Designing a minibinder for Helicobacter pylori thioredoxin

How does a small protein grip a surface that mixes an exposed tryptophan, prolines and isoleucines with bare backbone and charges of both signs? Burying nonpolar groups is generally favorable, but polar groups that lose their water need new partners. This site on Helicobacter pylori thioredoxin poses both challenges.

Target sequence: MSHYIELTEENFESTIKKGVALVDFWAPWCGPCKMLSPVIDELASEYEGKAKICKVNTDEQEELSAKFGIRSIPTLLFTKDGEVVHQLVGVQTKVALKEQLNKLLG

Starting binder: MEEVVEKLYEYYNELKDKGSDIEEMVDLLRDKVKELMGTDNVDYEFEEYKLAGRDLYVISYDLKDGIAFFFQIDKETYEVFVDWGVENQ

Predicted complex (target, then binder):
């Protein structure tokens, strides 16, 4: 059972307004995104109550994706209190993602 | 694999700079993957998708053992993102 939050234009701002979030921009046609998906699922479980682990389907959220300047996928945004504070592009290891999350959580 | 990705990125930009069209690039990049990886066994998929309001060419070059190289190319500017991975198990 995955604990990630599906983000849309409607819930994006309120979801990331407070605390630390990781936002995975992806699409069904994106092979590397499929590689990353299990890692996102694990992080969602491990960080429940600590950080919000989120996904944006770029096929469904074209304007939201354009607002954040997404040029390729996967792209991972790290936010703190509603602000983007870090970005990673391409497939990432679980270790790299945890290190960045833990850094933001203090 | 990061060295291979960097060499593919450099070669792509050489092709772009000399004005290769996308169909020629698909074939030439396939040959470059074969050269860099030392194998003739490279399959590919070539599709078109939209991302954040931009139209993309998307090319996947698939090797045995599950290794793949991915190109996301902006149709208008020919800006490229190159990545690699291992296919889902």
């Amino acid at each position: 059972m995955s604990h990630y939050i599906e983000l849309t234009e409607e819930n994006f701002e309120s979801t990331i307004k407070k605390g630390v979030a990781l936002v995975d921009f992806w699409a069904p046609w994106c092979g590397p995104c499929k590689m990353l998906s299990p890692v996102i699922d694990e992080l969602a479980s491990e960080y429940e109550g600590k950080a919000k682990i989120c996904k944006v389907n770029t096929d469904e959220q074209e304007e939201l994706s354009a607002k954040f300047g997404i040029r390729s996928i996967p792209t991972l945004l790290f936010t703190k209190d509603g602000e983007v504070v870090h970005q990673l592009v391409g497939v990432q290891t679980k270790v790299a993602l945890k290190e960045q999350l833990n850094k933001l959580l203090g | 694999m990061e060295e291979v990705v960097e060499k593919l990125y450099e070669y792509y930009n050489e092709l772009k700079d000399k004005g290769s069209d996308i169909e020629e690039m698909v074939d030439l990049l396939r040959d470059k993957v074969k050269e860099l990886m030392g194998t003739d066994n490279v399959d590919y998929e070539f599709e078109e998708y939209k991302l954040a309001g931009r139209d993309l060419y998307v090319i996947s070059y698939d090797l045995k053992d599950g290794i793949a190289f991915f190109f996301q190319i902006d149709k208008e500017t020919y800006e490229v993102f190159v990545d690699w991975g291992v296919e889902n198990q």

Every structure here is computed, and every verdict on binding is a prediction from a modelled interface, not a measurement.

The starting binder meets the target mainly through four strands and a loop. All edits are to the binder, and each variant is compared with the parent, the best design so far.

1. Problem: How would arginine in place of Glu79 and tyrosine in place of Trp84 change engagement with the target? Solution: They slightly weaken predicted engagement, so the parent stays. Glu79's salt bridge to target Arg71 gives way to two neighboring positive charges, a plausible cost. Position 84 loses only a glancing contact with target Val91.

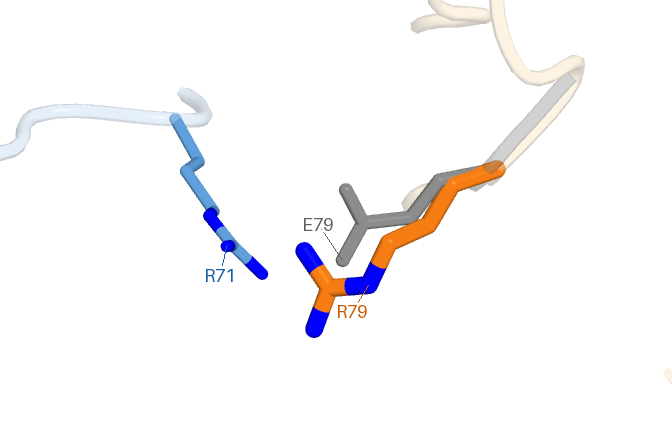
Arginine (orange) in place of Glu79 (gray), with target Arg71 (blue). Here and below, any dashes link polar atoms that lie close in one sampled model; only those that persist from model to model count as bonds in the text.

2. Problem: Rate histidine in place of Tyr49, with arginine in place of Lys50, as positive, negative or null for affinity. Solution: Positive, by prediction, and both edits carry forward. Lys50 only grazes the target, whereas Arg50 forms a salt bridge with target Glu62. Either ring at 49 rests on target Trp29. The bridge may explain the gain, though the edits are not tested separately.

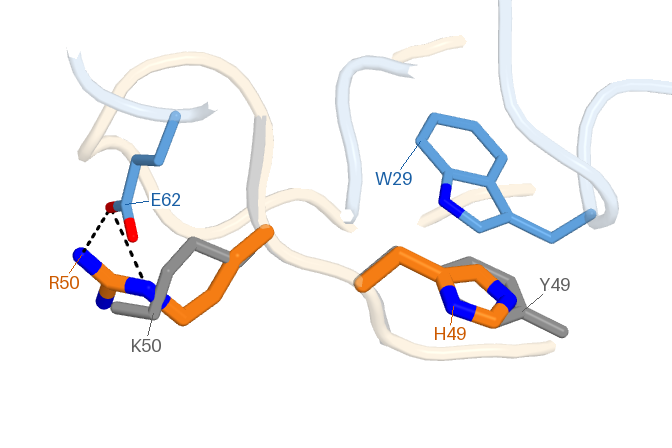
Arginine in place of Lys50 and histidine in place of Tyr49, with target Trp29 and Glu62.

3. Problem: Does the binder stick better with lysine in place of His49, alanine in place of Phe81, methionine in place of Asp83 and asparagine in place of Val86? Solution: Yes, predicted binding improves, and this becomes the parent. Position 83 trades a hydrogen bond to target Val91's backbone for packing against target Pro32, Ile73 and Gly90. Ala81 gives up most of the phenylalanine's contacts, while 49 and 86 keep theirs. Flexible, nonpolar methionine plausibly suits that patch, but the credit belongs to the set.

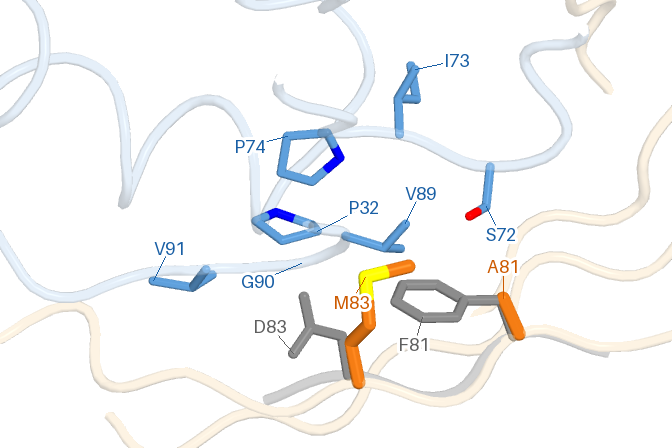
Methionine in place of Asp83 and alanine in place of Phe81, with target Pro32, Ile73, Gly90 and Val91.

4. Problem: True or false: arginine in place of Lys49, lysine in place of Arg50, proline in place of Arg54 and aspartate in place of Thr77 make a weaker binder. Solution: True, as modelled, so the parent stays. Lys50 keeps the bridge to target Glu62 and Asp77 adds one to target Arg71, but position 54 loses its hydrogen bond to Arg71's backbone. The binder's Ala52–Gly53 loop also sheds contacts, suggesting that proline distorts it.

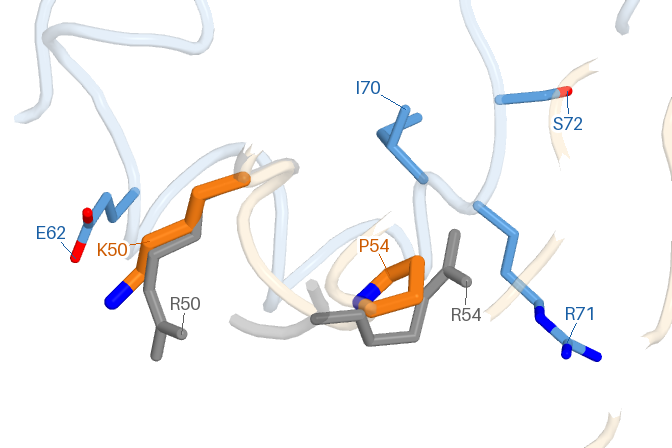
Proline in place of Arg54 and lysine in place of Arg50, with target Glu62 and Arg71.

5. Problem: What's the verdict on methionine in place of Lys49 and tryptophan in place of Gly66? Solution: Unfavorable, with weaker predicted binding, and neither is kept. Met49 still lies against target Trp29, and position 66 loses only a faint touch on target Met35. These contacts do not explain the drop.

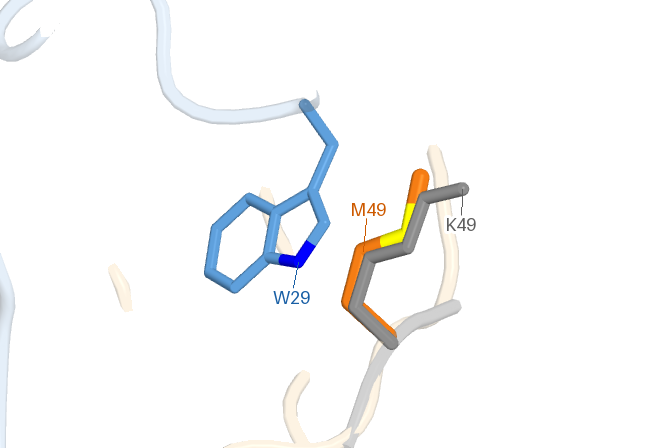
Methionine in place of Lys49, with target Trp29.

6. Problem: How would glutamine in place of Glu47 and aspartate in place of Thr77 change engagement? Solution: They slightly strengthen predicted engagement, and both carry forward. Position 47 skims target Trp29 either way. Unlike threonine, Asp77 pairs with target Arg71, which loses its bridge to binder Glu79 and its backbone hydrogen bond to binder Arg54. That exchange may be why the gain is small.

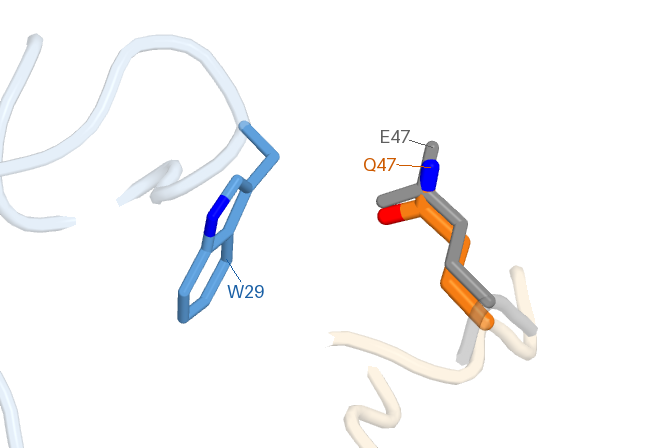
Glutamine in place of Glu47, with target Trp29.

7. Problem: Rate histidine in place of Lys49, with threonine in place of Asp77, for affinity. Solution: Null is the prediction, and the parent stays. Histidine maintains contact with target Trp29. Target Arg71 leaves binder Asp74 and Asp77 and returns to Glu79 and Arg54, apparently a comparable arrangement.

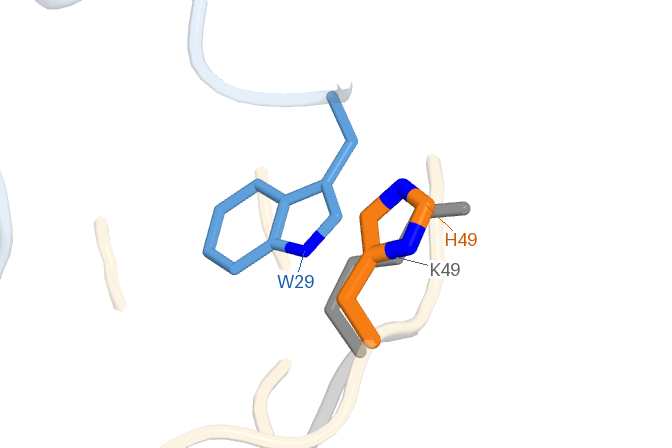
Histidine in place of Lys49, with target Trp29.

8. Problem: Does binding improve with serine in place of Asp21, glutamate in place of Gln47, histidine in place of Lys49 and aspartate in place of Met83? Solution: No, computed binding stays roughly level, and nothing is kept. Asp83 gives up target Pro32 and Ile73 but recovers the hydrogen bond to target Val91's backbone, perhaps in compensation. Contacts at the other edited positions are unchanged, so methionine looks replaceable.

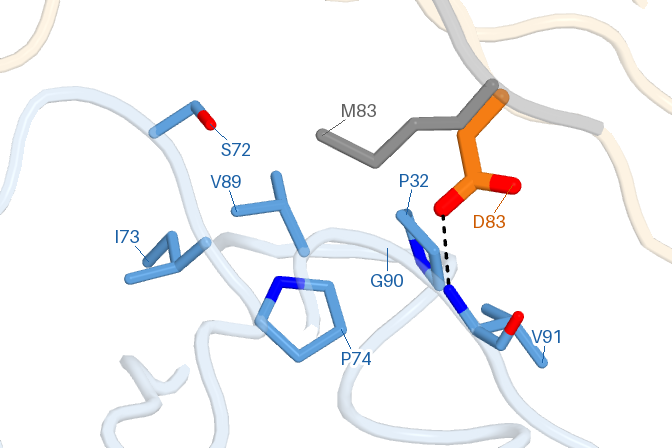
Aspartate in place of Met83, with target Pro32, Ile73, Gly90 and Val91.

9. Problem: True or false: tryptophan in place of Phe70 and glutamine in place of Asp77 weaken binding. Solution: False; predicted binding barely shifts, and the parent stays. Either ring covers target Gly31, Pro32 and Met35. Binder Glu79 again takes over target Arg71 from the aspartates.

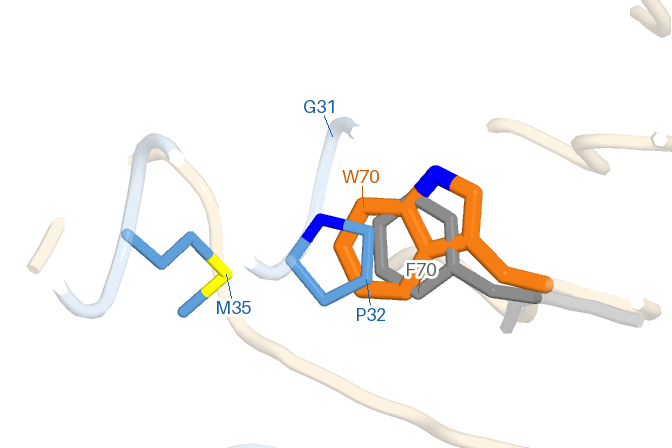
Tryptophan in place of Phe70, with target Gly31, Pro32 and Met35.

10. Problem: What's the verdict on leucine in place of Gln72 and lysine in place of Met83? Solution: Very unfavorable, with far weaker predicted binding, and both are dropped. In the parent, Gln72 hydrogen-bonds to target Ile73's backbone and Met83 covers nonpolar surface. The variant cannot be placed reliably, so its contacts are unknown. Burying lysine's charge is one possible cost.

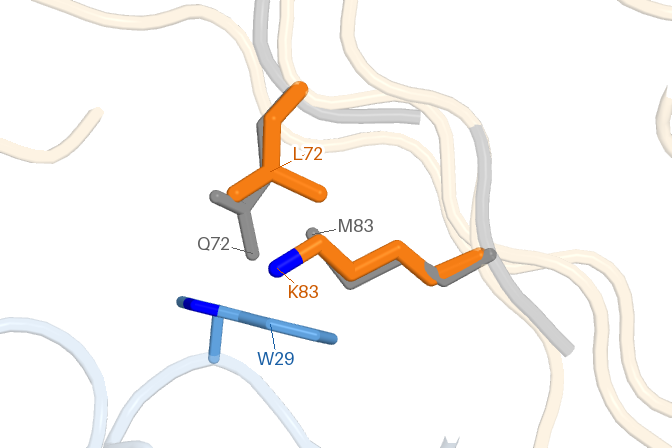
Leucine in place of Gln72 and lysine in place of Met83, with target Trp29 and the parent overlaid on the variant's pose.

11. Problem: How would valine in place of Gln72 and tyrosine in place of Gly85 change engagement? Solution: They leave predicted engagement about the same, so the parent stays. Valine still touches target Ser72 but cannot hydrogen-bond to target Ile73. Tyr85 adds packing on target Gly31, Pro32 and Met35, which may offset the loss.

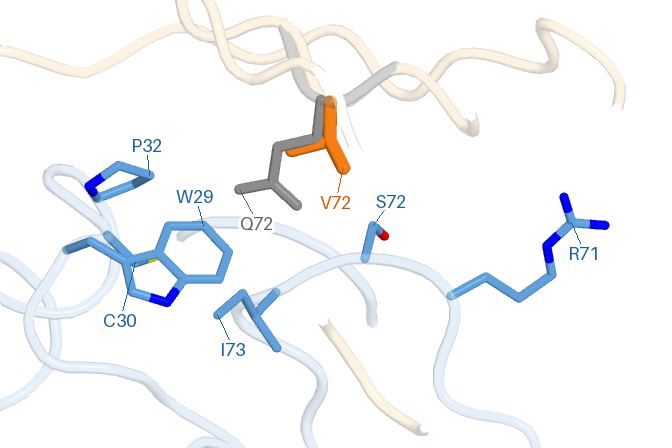
Valine in place of Gln72, with target Ser72, Ile73 and their surroundings.

12. Problem: Rate this set for affinity: leucine in place of Ala52, histidine in place of Gly53, and tyrosine in place of both Gly66 and Phe70. Solution: Strongly negative in the model, and the set is discarded. Target Glu62 loses both its hydrogen bond to the binder's backbone at 53 and its bridge to Arg50, while binder Leu51 leaves target Ile70. Tyr70 preserves the old ring's contacts and Tyr66 makes no lasting ones, so crowding in the loop seems the likelier cause.

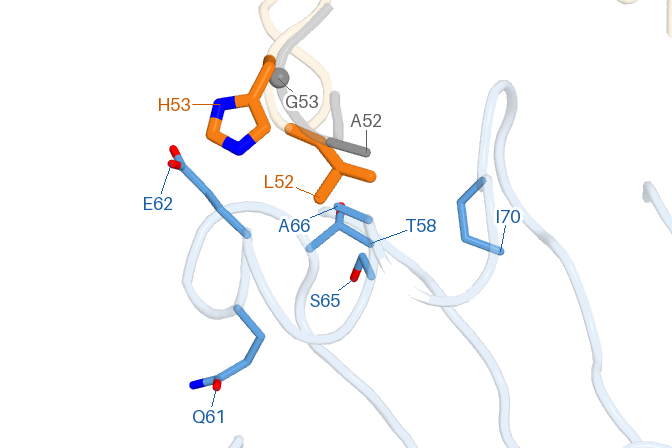
Leucine in place of Ala52 and histidine in place of Gly53, with target Thr58, Glu62, Ser65 and Ile70.

13. Problem: Does the binder stick better with arginine in place of Ala52 and valine in place of Glu87? Solution: No, predicted binding worsens, and the parent stays. Arg52 gains a hydrogen bond to target Ile70's backbone, and Val87 settles against target Met35. However, Arg52 approaches positive target Arg71, and binder Gly53 loses its bond to target Glu62. Those costs may outweigh the added contact.

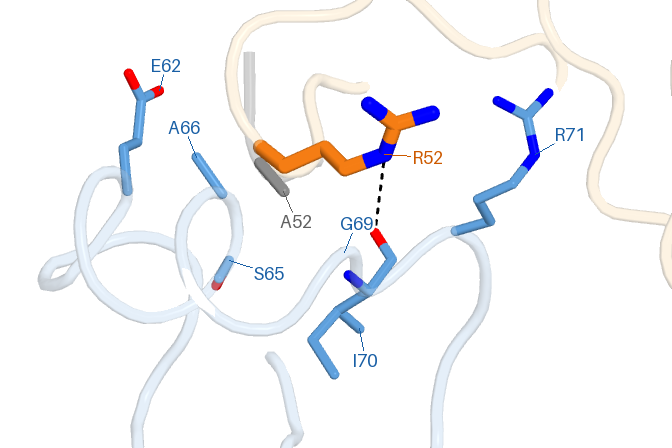
Arginine in place of Ala52, with target Glu62, Ile70 and Arg71.

14. Problem: True or false: asparagine in place of Leu51 and lysine in place of Asp77 make a weaker binder. Solution: True, far weaker by prediction, and neither is kept. Leu51 nestles among target Thr58, Ile70, Arg71, Ser72 and Ile73. Asparagine instead touches target Trp29 and hydrogen-bonds to Thr58, probably a poor return for leaving the isoleucines. Lys77 also forfeits a salt bridge, though variants 7 and 9 tolerate that loss.

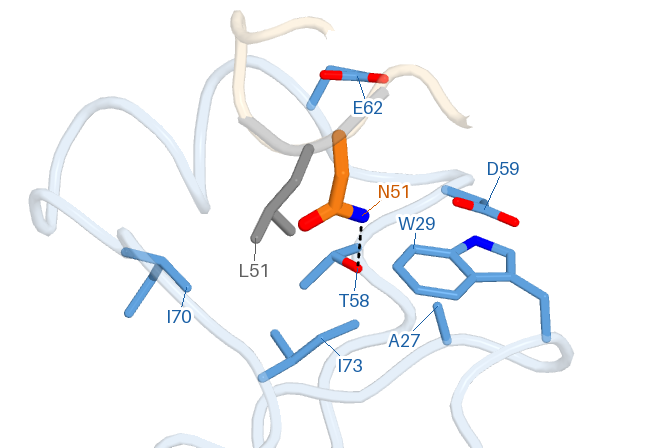
Asparagine in place of Leu51, with target Trp29, Thr58, Ile70 and Ile73.

15. Problem: What's the verdict on glutamine in place of Arg54 and valine in place of Glu87? Solution: Neutral: expected binding is essentially unchanged, and the parent stays. Gln54 removes a positive charge near target Arg71, hydrogen-bonding to it and to target Ile70's backbone. Val87 leans on target Met35. The contacts do not reveal why no gain follows.

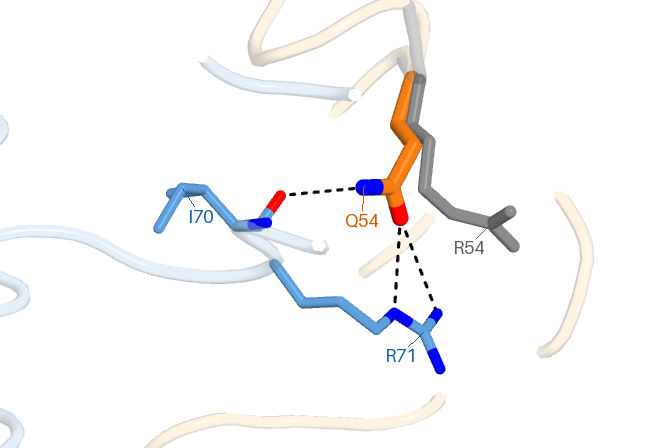
Glutamine in place of Arg54, with target Ile70 and Arg71.

16. Problem: How would tyrosine in place of both Arg54 and Glu87, phenylalanine in place of Val58 and arginine in place of Asp77 change engagement? Solution: They weaken predicted engagement and are dropped. Tyr54, Phe58 and Tyr87 add packing on target Arg71, Pro32 and Met35, respectively. But Arg77 turns attraction to Arg71 into likely repulsion, and binder Gln72 and Met83 each lose some old contact. Either could contribute.

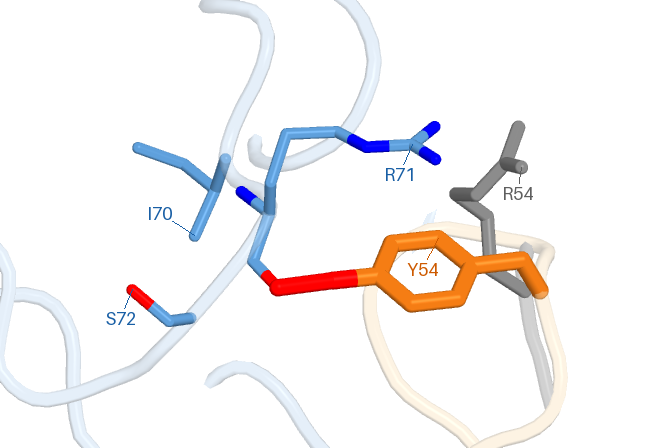
Tyrosine in place of Arg54, with target Ile70, Arg71 and Ser72.

17. Problem: Rate tryptophan in place of Lys49, with threonine in place of Leu51, for affinity. Solution: Strongly negative, as computed, so the parent stays. Trp49 still meets target Trp29. Thr51 abandons target Ile70 and Ile73 for hydrogen bonds to target Thr58 and Asp59. As with asparagine, polar bonds seem unable to replace leucine's packing.

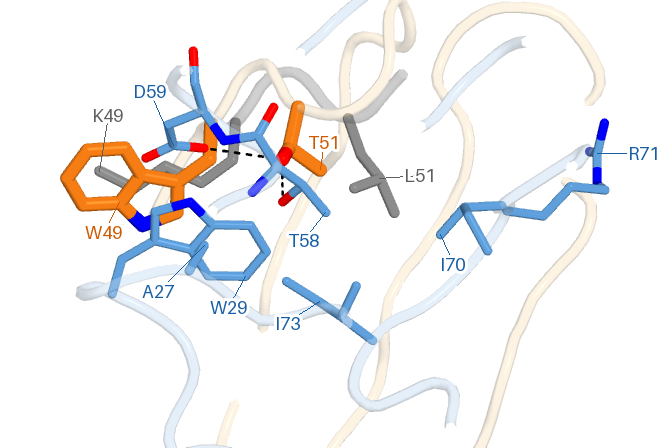
Threonine in place of Leu51 and tryptophan in place of Lys49, with target Trp29, Thr58, Asp59, Ile70 and Ile73.

The best design is variant 6, which builds on variants 2 and 3. Its interface is confidently modelled, and it is predicted to bind far better than the start.

Final binder: MEEVVEKLYEYYNELKDKGSDIEEMVDLLRDKVKELMGTDNVDYEFQEKRLAGRDLYVISYDLKDGIAFFFQIDKEDYEVAVMWGNENQ

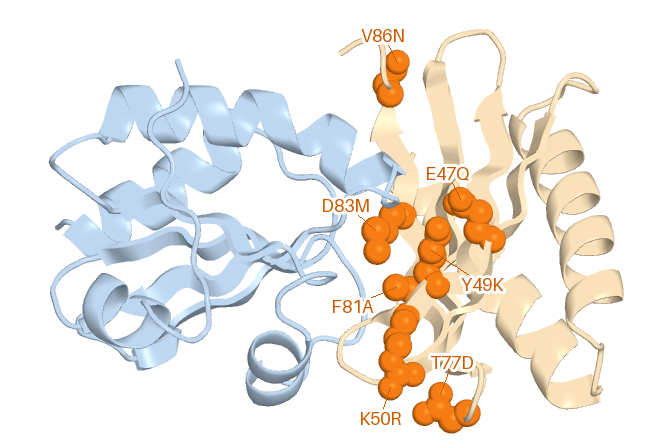
The final complex, with the target pale blue, the binder pale orange and side chains that differ from the start as orange spheres.

What does this target want? The predictions favor a nonpolar leucine at binder position 51 against target Ile70 and Ile73, followed by small residues at 52 and 53. They favor complementary charges nearby: Arg50 for target Glu62, and an acid at 74, 77 or 79 for target Arg71. An aromatic ring at 70 covers target Pro32, and lysine or histidine at 49 joins Val58 on target Trp29. Gln72 bonds to the target's backbone, while position 83 accepts methionine or aspartate.

The predictions disfavor polar residues at 51, bulk at 52 and 53, proline at 54, added positive charge near target Arg71, and leucine at 72 combined with lysine at 83. Because the edits come in groups, each warning is an inference.